Substitutions in a minibinder against a Bacillaceae SLAP domain-containing protein

The starting design is a 72-residue, three-helix minibinder that lies against a SLAP domain-containing protein from Bacillaceae, mainly through helix 3. All structures and binding effects described here are computed, not measured.

Target sequence: MVQTLMLHPAWEKTIDPNDLSQIQQLLQQEPDQRFIPYRKAFNHRDDLLVTVIVQNRSEHPEEWEERPLAYVEKGQTIAEKNFSIHTLPPFTSMPWTFIFEKGLLNGQSELRGLLIENI

Starting design: SLRELIKEFQDGKQEVEENGSKEAKEKLLSILDKLFDAIEEAKEKYKDEQEEIEEMEQAFDNYYIKLKEELQ

Structure prediction before any mutation:
């Protein structure tokens, strides 16, 4: 499958060149995950930052309005929040950092986890 | 202003990419601290633009984390 890498204008202004290279290299492996894990960290306010590569692997534009996402470690939901992001064109991958404010956290994040969509 | 701080960030990022010194990175980190304060003020003041502001915030937070890791 051929995916196009798309950068939101804010990511174009901010992305570190090494991260861009790593993301391009990762996409050459043609991963099939909807959310490819990339980075987890806490910012200066102790918010949980979950960076993934979001993929639309279909031929249809994918609209993103108020989608419920959860960050999960070993079956424990650490945080949940609804997110809206720009519509993803067909066959498009886009890096994105999902911020879960400190007050939304239900436990300590100590491991690598997965971002999932709650349906 | 938020627009002015974003321009300062862009200039500082370019400097770090050309001159990876600790001083350049610490200067950029200081700009980011001010930028996050301006972002929070903008979210309170312009509630009808929160999604656009949050899109900027997540991108700057991602860079902030990378920069902090490089300074460790």
């Amino acid at each position: 499958m051929v995916q196009t890498l798309m950068l939101h204008p804010a990511w174009e202004k901010t992305i570190d060149p090494n991260d861009l290279s790593q993301i391009q290299q990762l996409l050459q492996q043609e991963p099939d995950q909807r959310f490819i894990p990339y980075r987890k960290a806490f910012n200066h306010r102790d918010d949980l930052l979950v960076t993934v590569i979001v993929q639309n692997r279909s031929e249809h534009p994918e609209e993103w309005e108020e989608r419920p996402l959860a960050y999960v470690e070993k079956g424990q939901t650490i945080a949940e929040k609804n997110f809206s992001i720009h519509t993803l064109p067909p066959f498009t991958s886009m890096p994105w950092t999902f911020i879960f404010e400190k007050g939304l956290l239900n436990g300590q994040s100590e491991l690598r986890g997965l971002l999932i969509e709650n349906i | 202003s938020l627009r002015e701080l974003i321009k300062e960030f862009q200039d500082g990022k370019q400097e770090v990419e050309e001159n990876g010194s600790k001083e350049a990175k610490e200067k950029l980190l200081s700009i980011l601290d001010k930028l996050f304060d301006a972002i929070e003020e903008a979210k309170e003041k312009y509630k009808d633009e929160q999604e656009e502001i949050e899109e900027m915030e997540q991108a700057f937070d991602n860079y902030y984390i990378k920069l902090k890791e490089e300074l460790q």

On helix 3, A59 rests against target A10 and W11, Q58 reaches target W11, W96, T97 and I99, and D61 and N62 hydrogen-bond to target N43 and R39, respectively. Helix 1 runs along the target from K13 to P17, and helix 2 meets target H44 and R45. Residues belong to the binder unless marked as the target's. Each variant is made from the parent, the best design up to that point.

1. E55→D, compared with the starting design, produces tighter predicted binding. E55 on helix 3 hydrogen-bonds to target H8 and H86 and lies against target H8 and W96. The shorter aspartate keeps the charge and the tryptophan contact, but nothing in its contacts explains the gain. D55 is carried forward.

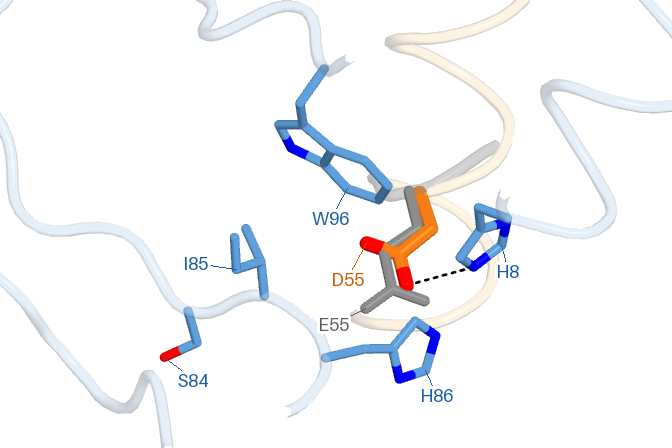
E55→D beside target H8, H86 and W96, with the old side chain gray, the new one orange and target residues blue. Only one of the repeated predictions is pictured each time, with dashes for its possible hydrogen bonds; the text goes by what most predictions agree on, which may be fewer bonds.

2. F9→Y/K66→V/E69→Y is expected to weaken the complex greatly. In the parent, F9 rests on target T14, K66 forms a salt bridge with target D16, and E69 has no steady partner. The variant cannot be placed reliably on the target. Removing a positive charge beside target D16 and D19 may contribute, but the three substitutions cannot be separated.

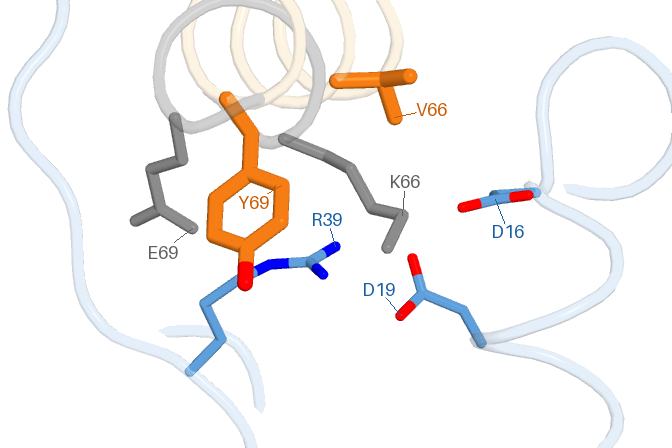
K66→V/E69→Y with target D16, D19 and R39.

3. With K13→R/Y63→F/K66→R, the binder is predicted to bind much less tightly. R13 hydrogen-bonds to the target backbone at K13 as well as I15, F63 still meets target T14, and R66 keeps the salt bridge with target D16. Position 66 loses target D19 and E17 loses target P17, modest changes that do not clearly account for so large a drop.

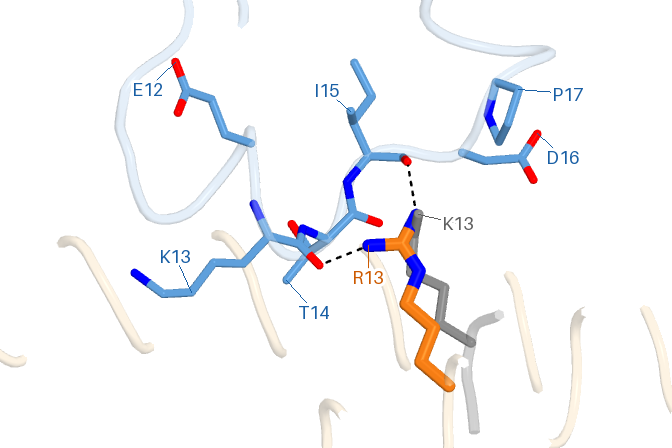
K13→R along the target stretch from E12 to P17.

4. A59→H gives far looser computed binding than the parent. The alanine methyl group fits against target A10 and W11, whereas the histidine variant has no dependable binding position. There is probably too little room for a ring.

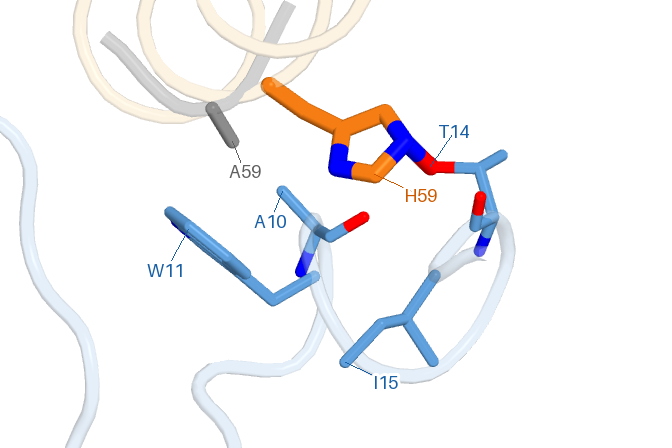
A59→H with target A10, W11 and T14.

5. E40→D is expected to leave the strength of the complex about unchanged. E40 on helix 2 only grazes target R45 in the parent, while D40 forms a salt bridge with it. Such a pair may gain little because both charges also interact well with water. The parent keeps E40.

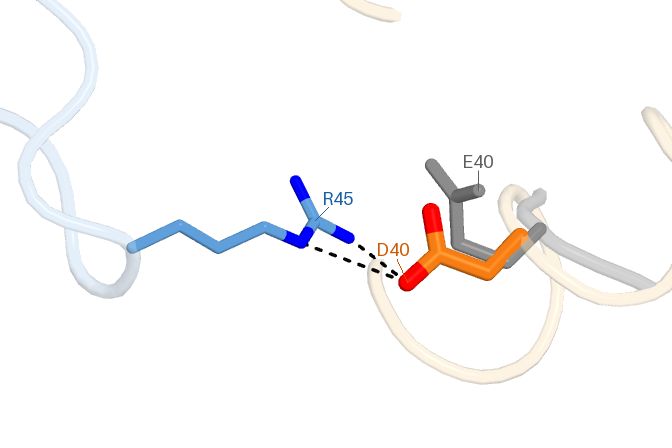
E40→D beside target R45.

6. With A59→N, the modelled binder holds the target much less tightly. No reliable arrangement replaces the fit of alanine against target A10 and W11. Asparagine is smaller than histidine, but may still be too bulky or too polar here.

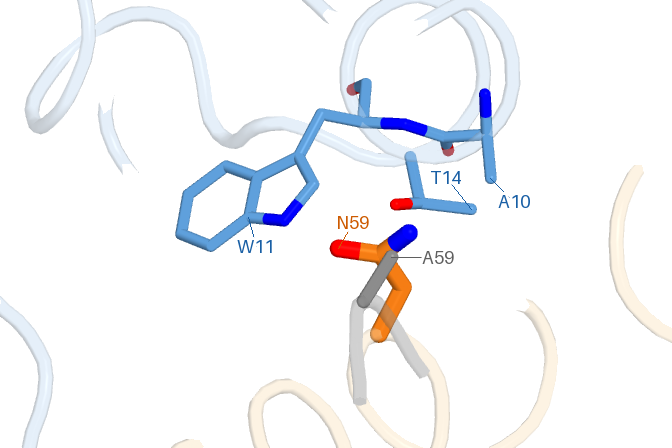
A59→N with target A10, W11 and T14.

7. Q10→D/F60→L/K66→R produces far looser predicted binding than the parent. The smaller D10 and L60 almost lose touch with target K13 and T14, respectively. R66 pairs with target D16 and D19 but lies near the positive target R39. Elsewhere, binder K13 shifts its backbone hydrogen bond from target I15 to target K13, E17 leaves target P17, and N62 loses a hydrogen bond to target T51. Thinner packing is a plausible cause, though no single substitution can be blamed.

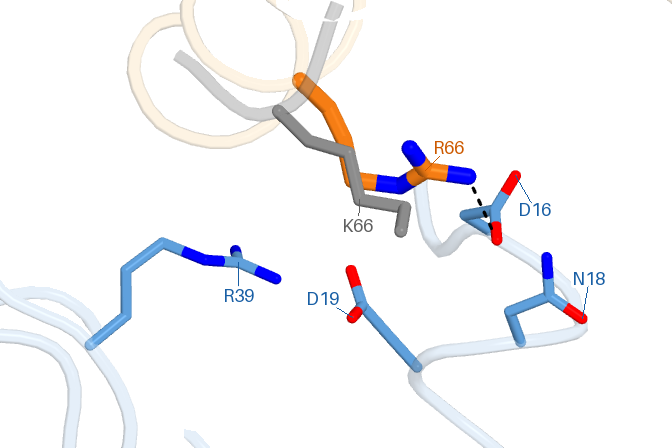
K66→R with target D16, D19 and R39.

8. K13→W/M56→W/E57→W is expected to weaken the complex severely. In the parent, K13 hydrogen-bonds to the backbone of target I15, M56 brushes target A10, and E57 forms a salt bridge with target R45. The variant's placement is uncertain. Three large rings may crowd the interface, and tryptophan cannot supply either lost charge.

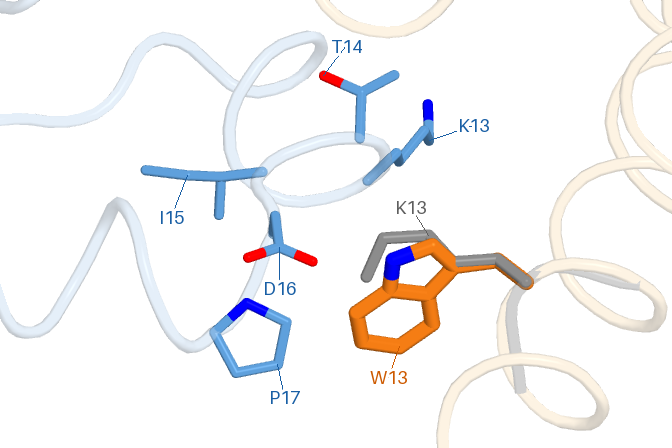
K13→W, laid onto the parent's pose, along target K13 to P17.

9. With Y63→R, the binder is predicted to bind more tightly. Y63 on helix 3 simply rests on target T14. Arginine keeps that contact, hydrogen-bonds to the same residue's backbone and forms a salt bridge with target D16, so a long, positive donor seems to suit this acidic patch. Neighbouring contacts also shift, with E57 reaching target I99 and N62 losing its bond to target T51. R63 is carried forward.

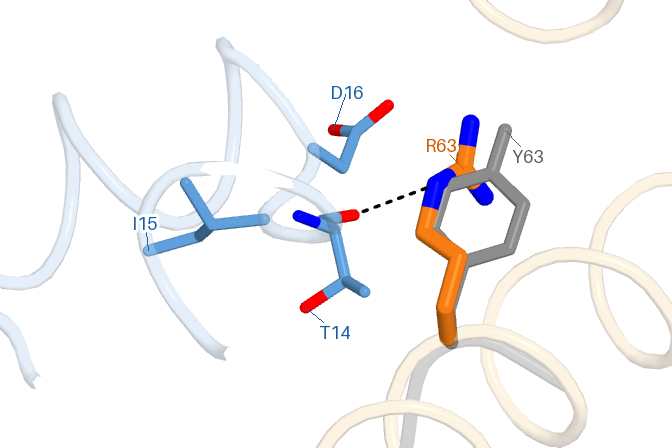
Y63→R with target T14, I15 and D16.

10. N62→F gives looser computed binding than the new parent. N62 touches target W11 and hydrogen-bonds to target R39. Phenylalanine spreads across target W11, D19, Y38, R39 and T51 but cannot make that bond, and D55, E57 and D61 each lose a contact. Covering charged groups with a nonpolar ring probably costs more than the extra packing returns.

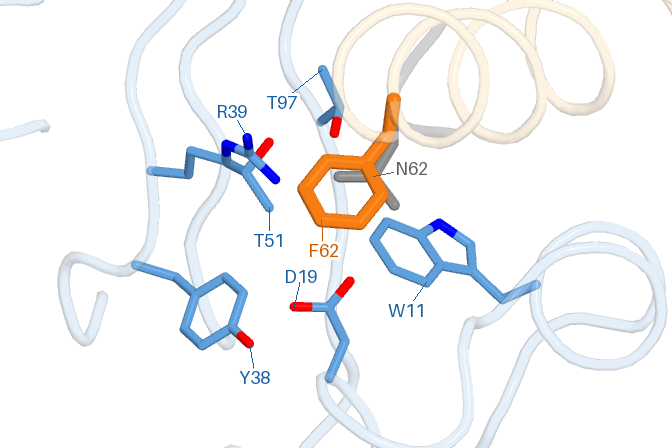
N62→F among target W11, D19, Y38, R39 and T51.

11. A59→W is expected to weaken the complex greatly. The close fit to target A10 and W11 gives way to an uncertain placement. Histidine, asparagine and tryptophan differ chemically but all exceed alanine in size, which points to a lack of space.

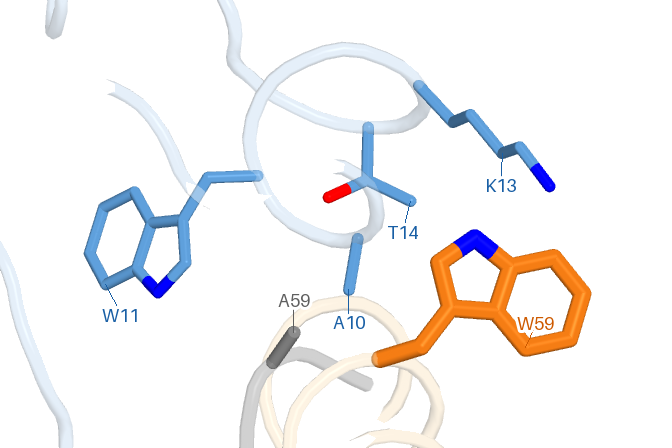
A59→W with target A10, W11, K13 and T14.

12. With F9→V, the modelled binder holds the target much less tightly. The ring of F9 lies against target T14, which valine hardly reaches. Binder K13 also loses its hydrogen bond to target I15, and D55 loses one that it makes to target H8 in this parent. The large side chain probably helps seat helix 1.

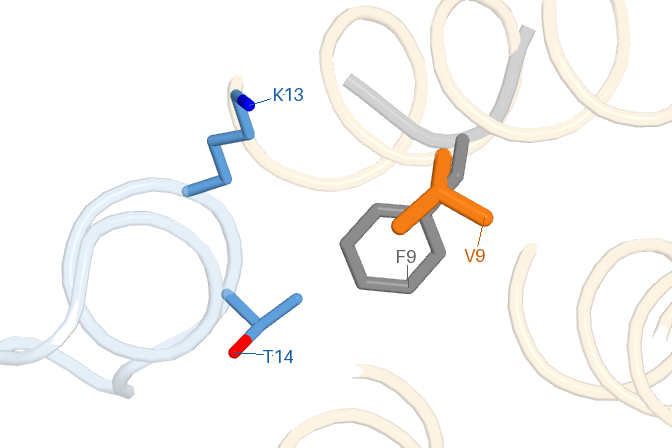
F9→V beside target K13 and T14.

13. Y64→H produces far looser predicted binding than the parent. Y64 lies against target N43 and H44, and the histidine variant cannot be positioned with confidence. The smaller ring may cover this patch less well, but the contacts do not establish a cause.

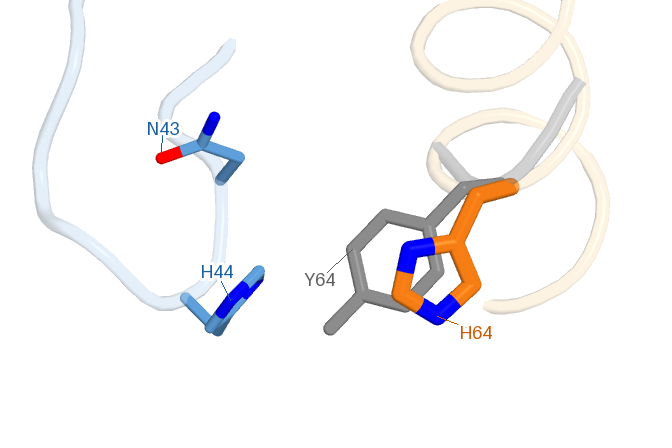
Y64→H beside target N43 and H44.

14. E17→Y/Q58→L/Y64→W is expected to weaken the complex substantially. Y17 still meets target P17, and W64 still meets target N43 and H44. L58 sits against target L49, T97 and I99, but gives up target W96 and the glutamine's hydrogen bonds to target W11 and the T97 backbone. Losing that amide is a plausible cause, although it is not tested alone and helix 1 contacts also rearrange.

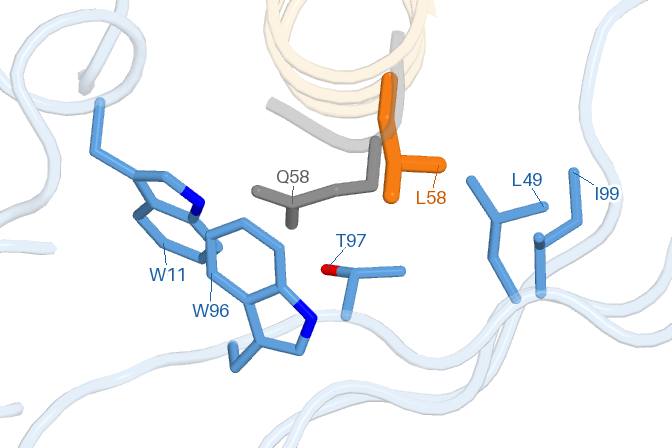
Q58→L among target W11, L49, W96, T97 and I99.

15. With F60→W/E69→P/E70→K, the binder is predicted to bind far less tightly. In the parent, F60 rests on target T14, E69 grazes target R39, and E70 lies near the similarly charged target D16. No trustworthy pose emerges for the variant. Lysine could relieve that repulsion, but proline may disrupt the end of helix 3 and tryptophan may not fit.

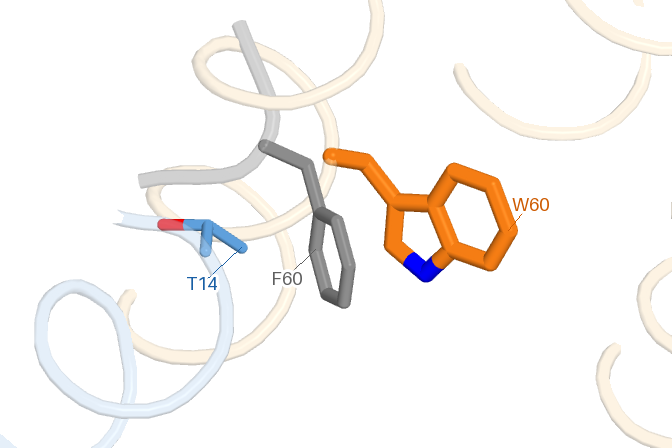
F60→W beside target T14.

16. E51→K/M56→L/Y64→R gives tighter computed binding than the parent. Where E51 only skims target S84, K51 lies against it and hydrogen-bonds to its backbone. L56, like methionine, scarcely meets target A10. R64 gives up the tyrosine's contact with target N43 but adds a hydrogen bond to target H44. N62 regains its bond to target T51, while D55 loses its bond to target H8. The new polar contacts may explain the gain, but the credit belongs to the set, and all three substitutions are carried forward.

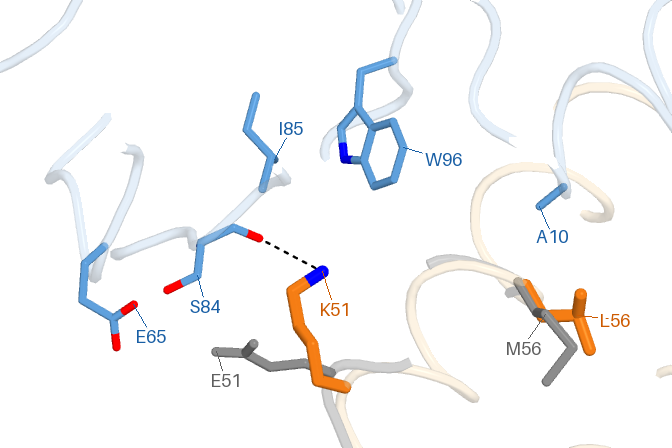
E51→K/M56→L with target A10, E65, S84 and W96.

17. R63→H is expected to weaken the complex greatly. Histidine keeps the hydrogen bond to the backbone of target T14, but loses the arginine's packing and its salt bridge with target D16. K66 also loses its packing against target D19. Together with variant 9, this suggests that reach and positive charge matter here, and histidine is shorter and mostly neutral.

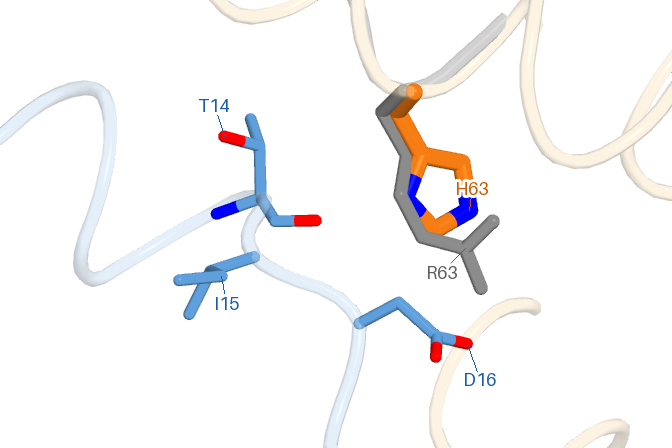
R63→H with target T14, I15 and D16.

18. With R64→H, the binder is predicted to bind about as tightly. H64 stays against target H44 without the hydrogen bond, while D55 regains its bond to target H8 and N62 loses its bond to target T51. The arginine's hydrogen bond therefore seems dispensable. Histidine here is very costly in variant 13, which has a different parent, and the contacts do not explain the contrast. The parent keeps R64.

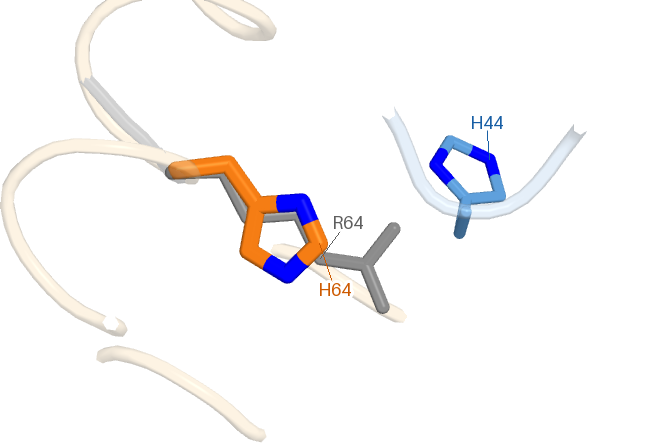
R64→H beside target H44.

The best design overall is variant 16, which carries E51→K/E55→D/M56→L/Y63→R/Y64→R. It is predicted to bind far more tightly than the starting design, and its interface is modelled with confidence.

Final design: SLRELIKEFQDGKQEVEENGSKEAKEKLLSILDKLFDAIEEAKEKYKDEQKEIEDLEQAFDNRRIKLKEELQ

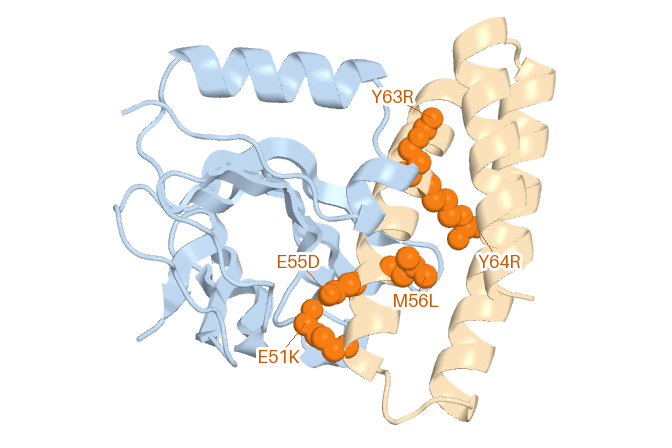
The whole final complex, with the target pale blue, the binder pale orange and side chains that differ from the start as orange spheres.

Against this target, the predictions favor an interface carried by helix 3 and supported by helix 1. Single substitutions give the clearest preferences: a very small side chain at 59 against target A10 and W11, a large ring at 9 over target T14, arginine at 63 reaching target D16, a compact polar residue at 62 near target R39, and aspartate over glutamate at 55.

Combined substitutions suggest, less firmly, keeping Q58 for its hydrogen bonds, F60 on target T14, K13 at the backbone of target I15 and K66 beside target D16 and D19. K51, L56 and R64 are favored as a set, and what position 64 tolerates appears to depend on the rest of the binder. The predictions disfavor enlarging 59, replacing the ring at 9 with a short side chain, removing the charge at 63 and putting a nonpolar ring at 62, even though that ring touches more of the target.